Student: How does a small protein grip a site made largely of strands, where backbone groups need hydrogen-bond partners and greasy side chains lie among charged ones? The target is a nucleic acid-binding protein from Syntrophomonadaceae, and the minibinder has 74 residues.

Target: MCDDQTRIYYQHLKQGELWLQYCLNCQEHTFYPRSHCPGCLDQQLEWRKSQGQGRVYSYSIIHVQSLADDDVPYIYSLVTLDEGVRLATRIVDCSPEAVHVDMGVEMVVRAINGQLMPVFKPVAGLKSQA

Starting binder: GLHYVSAYLAMKDKKKPLIFEAIVPEENAKIVEELFKYIIANGLSAKEAVEEMERLKEKFKKEGIPFSWTIREQ

Co-folded model of the target and the binder:
Amino acid sequence: MCDDQTRIYYQHLKQGELWLQYCLNCQEHTFYPRSHCPGCLDQQLEWRKSQGQGRVYSYSIIHVQSLADDDVPYIYSLVTLDEGVRLATRIVDCSPEAVHVDMGVEMVVRAINGQLMPVFKPVAGLKSQA
Amino acid sequence: GLHYVSAYLAMKDKKKPLIFEAIVPEENAKIVEELFKYIIANGLSAKEAVEEMERLKEKFKKEGIPFSWTIREQ
Repeated sequence: MCDDQTRIYYQHLKQGELWLQYCLNCQEHTFYPRSHCPGCLDQQLEWRKSQGQGRVYSYSIIHVQSLADDDVPYIYSLVTLDEGVRLATRIVDCSPEAVHVDMGVEMVVRAINGQLMPVFKPVAGLKSQA
Repeated sequence: GLHYVSAYLAMKDKKKPLIFEAIVPEENAKIVEELFKYIIANGLSAKEAVEEMERLKEKFKKEGIPFSWTIREQ
């Protein structure tokens, strides 16, 4: 964590919040904290809290079978947030049999290998919305 | 010992789901796992994914690492 933008991002994750940057010039959100918009190189980036809602764009169910008790499959996914950005992360609290393309998901912050990450779980009480 | 690494991949596009299966030594299983994550994160086509798996197979062959793998469509 070596720059101010990365520090701000992780400070929000510590509060359980996913924040995105919004380029005022391009009028679109971008992901991964930066000092300049990656599309137009303008410095007019504004922090905005994500609603934490998205849909599964693609997913993988990955099995690694080591010695017997270490075989725990997990779901790795590219999620499209309602704000329009995509991020690759895990789907949690979801059986491999339940995940599907376009599934509605919501963000939760978890520690993965000692680092806070936004991960996603199925939307509670709702399967998918028309 | 040898490990079994598999991935079921599904994408929003019209591509059919793909199933990869690989057998590799324990100390090299992480490399295969990371390749599967790379494939989905970057939206590789089936052809591109096969090319990456063949590149890894050639690398492991040069290093004397036993490695076998298969792909099928669902």

Tutor: It has to match shape and polarity together, repaying the water it displaces. Every structure and binding outcome here is computed rather than measured.

Student: Can you tell me whether Y8N damages the interface?

Tutor: Yes, predicted binding suffers. Tyr8, in the binder's first strand, lies against target Tyr59 and Ile61. Asparagine keeps the backbone hydrogen bonds and the Ile61 contact but loses Tyr59. Its small nonpolar surface and poor fit to strand geometry may both matter. The starting design remains the current lead.

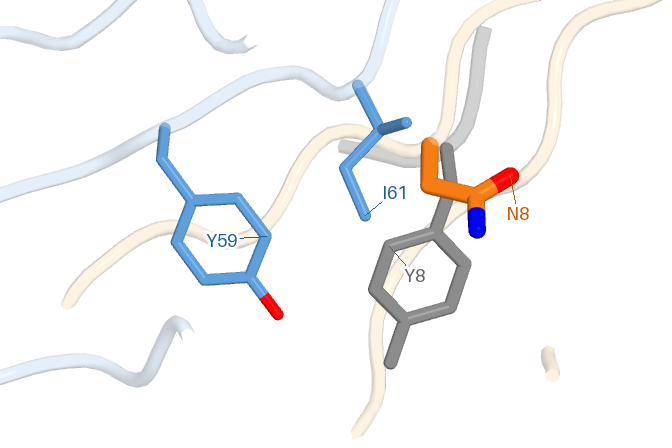
Y8N beside target Tyr59 and Ile61, with the old side chain gray, the new one orange and target residues blue. Here and below, any dashes link polar atoms that lie close in one sampled model; a bond that most other predictions lack is treated as absent in the text.

Student: Claim: the Y4H/L9Q/E33F mutant binds better than the current lead. Agree or disagree?

Tutor: Disagree; it is predicted to bind far worse. In the lead, binder Tyr4 pairs with the backbone of target Gln65, Leu9 touches target Ser60, and Glu33, in the first helix, meets target Val64 and Tyr74. The mutant cannot be placed reliably, so I can't blame any one replacement.

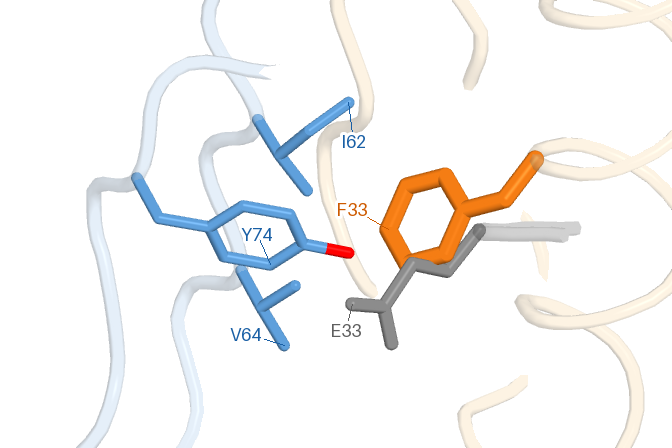
E33F with target Ile62, Val64 and Tyr74.

Student: Is Y8K an upgrade?

Tutor: No, more of a sidegrade in the predictions. Lysine keeps its backbone pairing and packing with target Ile61 but loses Tyr59 and Ser60, while binder Lys12 loses its backbone bond to target Tyr57. Losing Tyr59 alone therefore seems not to explain the asparagine result; lysine's longer chain may suit this strand better.

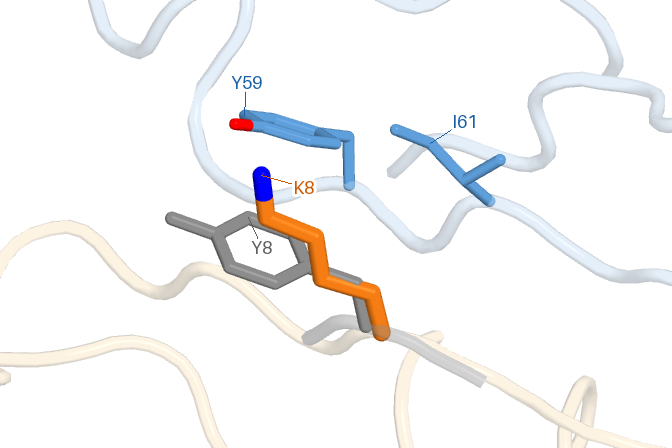
Y8K with target Tyr59 and Ile61.

Student: Up, down, or flat: binding after I65V?

Tutor: Flat, as modelled. This binder loop position makes no lasting contact with the target, with or without the extra carbon.

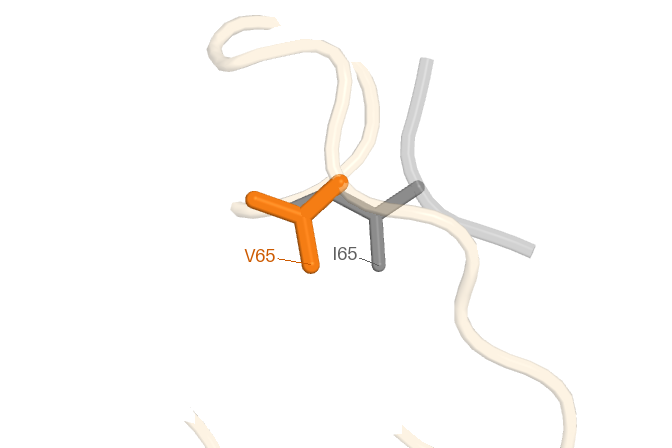
I65V, with no target residue near enough to draw.

Student: Does E63K damage the interface?

Tutor: No, binding is expected to hold. The replacement reverses a charge in the binder's second helix, but neither side chain steadily engages the target.

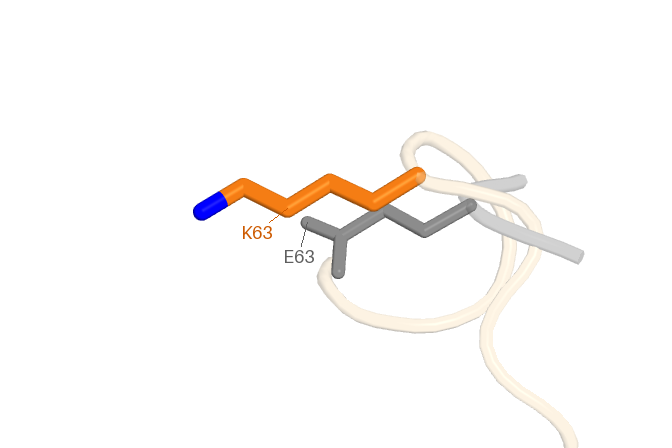
E63K, with no target residue close enough to show.

Student: Claim: E33M beats the current lead. Agree or disagree?

Tutor: Disagree; predicted binding is about equal. Methionine gives up glutamate's hydrogen bond and packing with target Tyr74, keeps Val64 and adds Ile62. The binder's helix gains other contacts, including Phe36 with target Ile62, while its strand loses contacts at Met11 and Lys12. The gains and losses plausibly cancel.

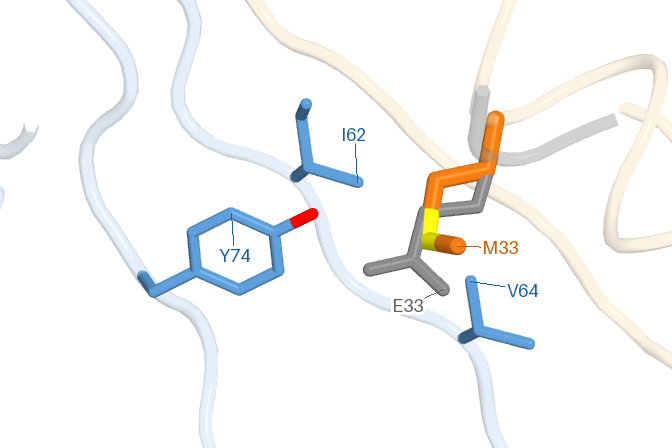
E33M with target Ile62, Val64 and Tyr74.

Student: Is Y8F/A29R/K37R an upgrade?

Tutor: No, a predicted downgrade. Binder Phe8 preserves tyrosine's contacts. In the first helix, Arg29 leans on target Val64, which alanine only grazes, and Arg37 trades target Ile62 for a hydrogen bond to Tyr74. Binder Glu33 stops packing against that tyrosine. The arginines may disturb this patch, but their effects aren't isolated.

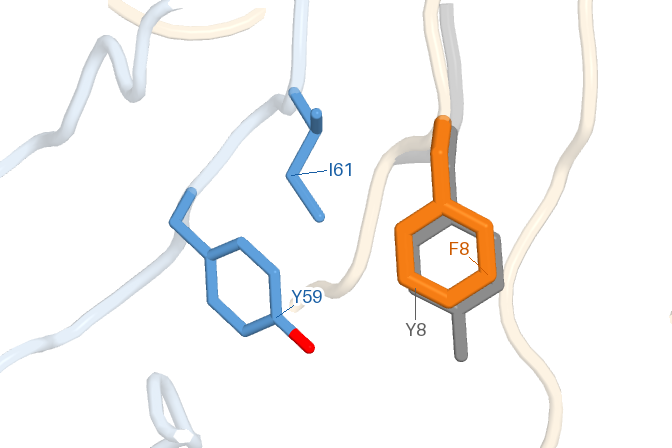
Y8F with target Tyr59 and Ile61.

Student: Up, down, or flat after Y4F/Y8F/L9M?

Tutor: Down, by prediction. All three sit in the binder's first strand. Phe4 keeps its backbone bond to target Gln65 but loses the packing, Phe8 loses the hydrogen bond to target Ser60, and Met9 only brushes that serine, where leucine rests against it. Several small losses may add up.

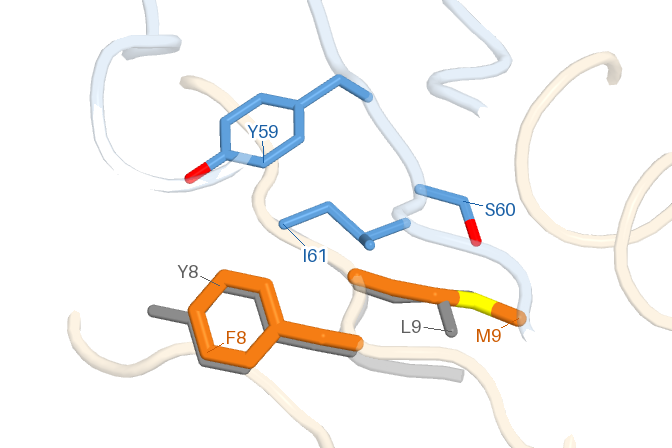
Y8F/L9M with target Tyr59, Ser60 and Ile61.

Student: Would E33F on its own damage the interface?

Tutor: Yes, computed binding suffers. The ring touches target Ile62, Val64 and Tyr74 but cannot make glutamate's hydrogen bond. Although the binder's helix gains packing, its strand loses contacts at Leu9, Met11 and Lys12. A rigid ring may be harder to accommodate than flexible methionine.

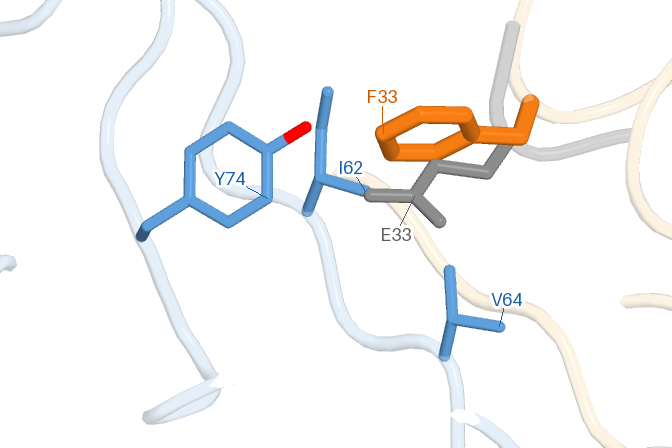
E33F beside target Ile62, Val64 and Tyr74.

Student: Claim: I40Y makes a better binder. Agree or disagree?

Tutor: Disagree; it is expected to bind far worse. Ile40, in the binder's first helix, nestles among target Ser58, Tyr59, Ser60 and Tyr76. The mutant has no trustworthy bound arrangement. My inference is that tyrosine is too bulky for that space.

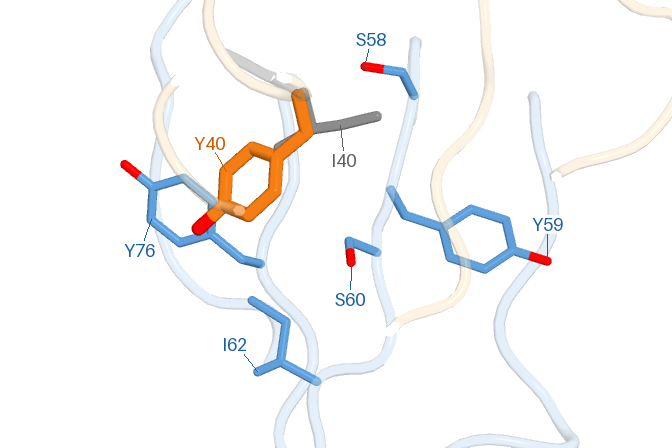
I40Y laid onto the earlier design's pose, with target Ser58, Tyr59, Ser60, Ile62 and Tyr76.

Student: Is V5T/M11R/D13W an upgrade?

Tutor: No, a large predicted downgrade. Along the binder's first strand, Thr5 loses valine's contact with target Val64, Arg11 still touches target Ser58, and Trp13 finds no steady partner where aspartate skims target Tyr57. Binder Leu9 also leaves target Ser60. Lost nonpolar packing may contribute, though no single replacement can be blamed.

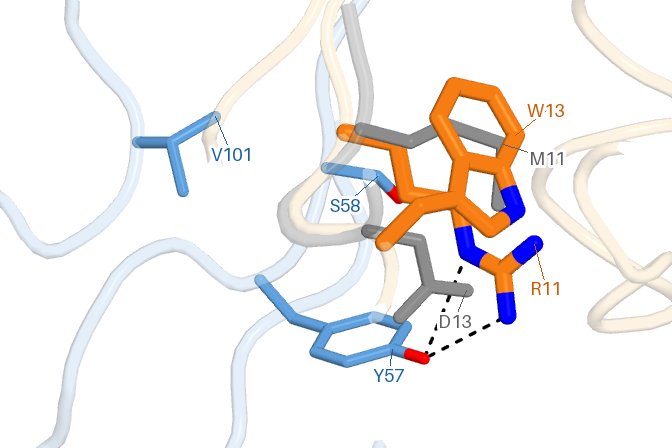
M11R/D13W with target Tyr57, Ser58 and Val101.

Student: Up, down, or flat: binding after E33T?

Tutor: Far down, as modelled. Threonine touches target Ile62 but loses both Val64 and Tyr74. Glutamate, methionine and phenylalanine all reach Val64, so length may matter, and threonine's branching also tends to suit helices poorly. The starting design is still the current lead.

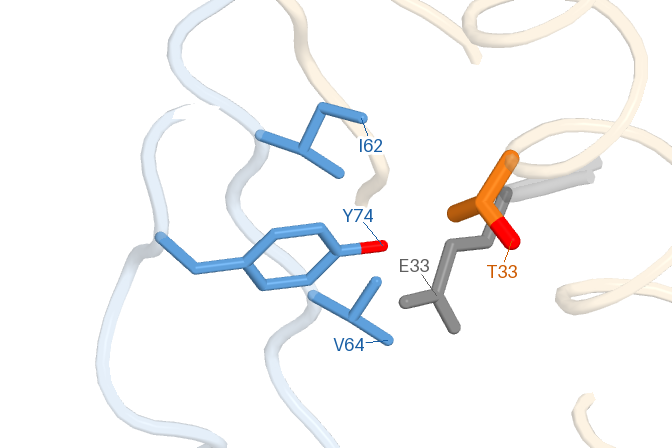
E33T with target Ile62, Val64 and Tyr74.

Student: Can you tell me whether G43D damages the interface?

Tutor: No, it is predicted to benefit binding. Gly43, in a binder loop, has no steady target contact. Aspartate packs against target Tyr57, hydrogen-bonds to it and forms a salt bridge with target Arg86. Giving that positive charge a partner probably helps. This mutant becomes the current lead.

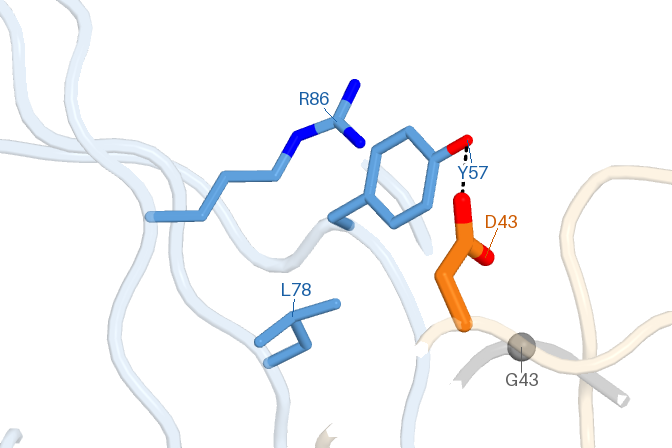
G43D with target Tyr57, Leu78 and Arg86.

Student: Claim: adding P17K improves on the current lead. Agree or disagree?

Tutor: Disagree; computed binding is about equal. Neither proline nor lysine at this position in the binder's second strand holds a target contact here, and the lead is unchanged.

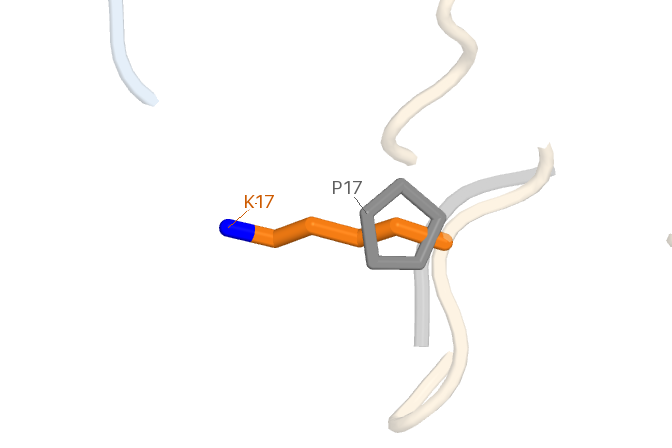
P17K, with no target residue near enough to draw.

Student: Is Y8K an upgrade on the lead carrying G43D?

Tutor: Yes, a predicted upgrade, and it becomes the current lead. Lysine again keeps target Ile61 while losing Tyr59 and Ser60. Binder His3 shifts from target Ser66 to Leu67, and binder Tyr4 gains a backbone hydrogen bond to target Gln65. These contacts don't clearly explain the gain, but the same replacement evidently can fare differently in a new background.

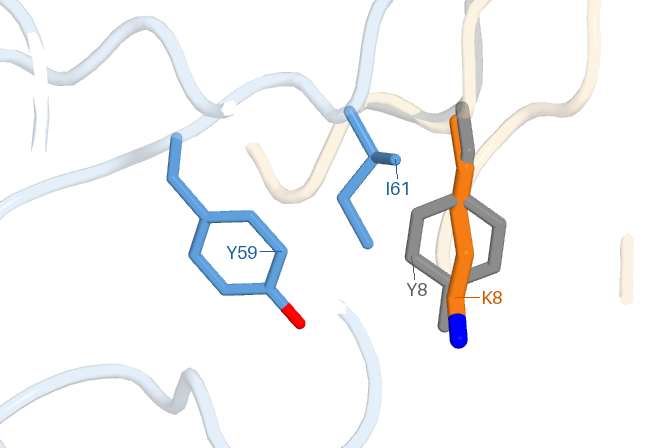
Y8K beside target Tyr59 and Ile61.

Student: Up, down, or flat after A10R/P17K/V24T?

Tutor: Up, by prediction, and all three join the current lead. Arg10, in the binder's first strand, keeps alanine's backbone pairing and packing with target Tyr59 and adds a hydrogen bond to it. Unlike proline, Lys17 now touches target Val101 and forms a salt bridge with Asp102. Thr24, in the binder's second strand, has no steady contact, like the valine it replaces. Binder Lys8, Met11 and Lys12 gain contacts while His3 and Tyr4 lose some. The new polar pairings plausibly help, but the credit belongs to the combination.

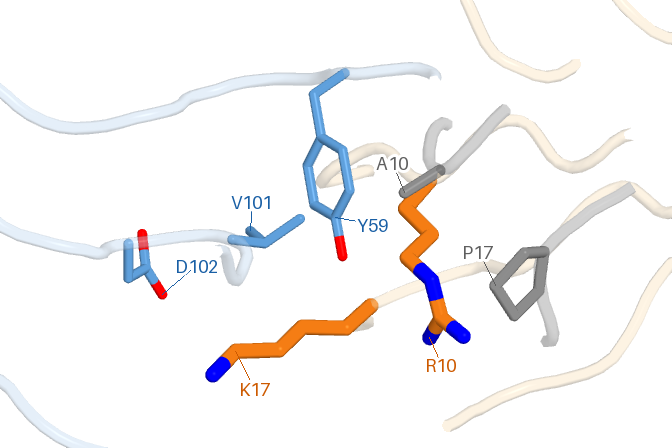
A10R/P17K with target Tyr59, Val101 and Asp102.

Student: Does K12L damage the interface?

Tutor: No, modelled binding holds at about the same level. Leucine keeps this first-strand position's backbone pairing with target Tyr57 and its packing against Tyr57 and Val101. Target Asp102 loses its salt bridges to both binder Lys12 and Lys17. An added backbone hydrogen bond to target Tyr57, and binder Ala41 meeting target Tyr76, may compensate. The lead keeps Lys12.

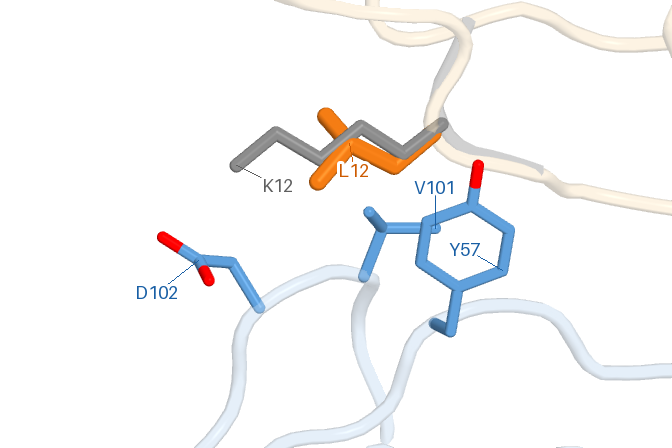
K12L with target Tyr57, Val101 and Asp102.

Student: Which design comes out best overall?

Tutor: The Y8K/A10R/P17K/V24T/G43D mutant, which is predicted to bind far better than the start and has a confidently modelled interface.

Final binder: GLHYVSAKLRMKDKKKKLIFEAITPEENAKIVEELFKYIIANDLSAKEAVEEMERLKEKFKKEGIPFSWTIREQ

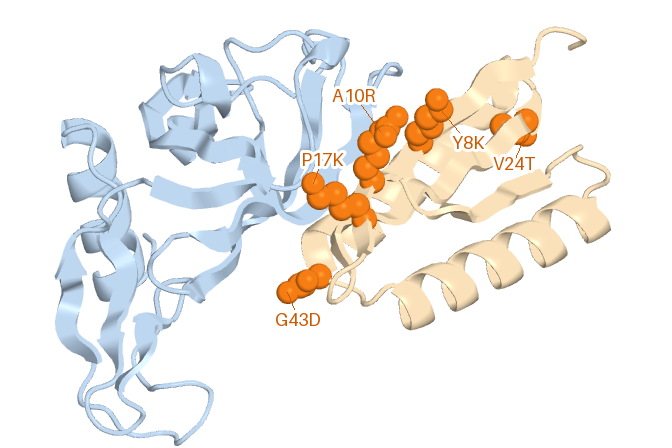
The final complex, with the target pale blue, the binder pale orange and side chains that differ from the start as orange spheres.

Student: So what does this target want from a binder?

Tutor: The predictions favor a strand running along target Tyr57 to Ser60, held by backbone hydrogen bonds from binder positions 8, 10 and 12, with Met11 against target Ser58. Long side chains seem to suit it: lysine at 8 once Asp43 is present, arginine at 10 as part of a combination, and lysine or leucine at 12.

They also favor a helix covering the neighboring nonpolar surface. Binder Ile40 supplies a compact hydrophobic side chain among target Tyr59, Tyr76 and Leu78. Binder Glu33 and Lys37 offer both reach and polar tips: each lies against target Ile62, with the glutamate hydrogen-bonding to the backbone of target His63 and Val64, and the lysine to target Ser66 and Tyr74.

Charges are matched too, with an acid at binder position 43 facing target Arg86 and lysines at 12 and 17 facing target Asp102, although the latter bridges appear replaceable. The predictions argue against tyrosine at binder position 40, threonine or phenylalanine at 33, asparagine at 8, and combinations that thin the strand's packing without a compensating gain. Single replacements that never reach the target leave expected binding about where it is.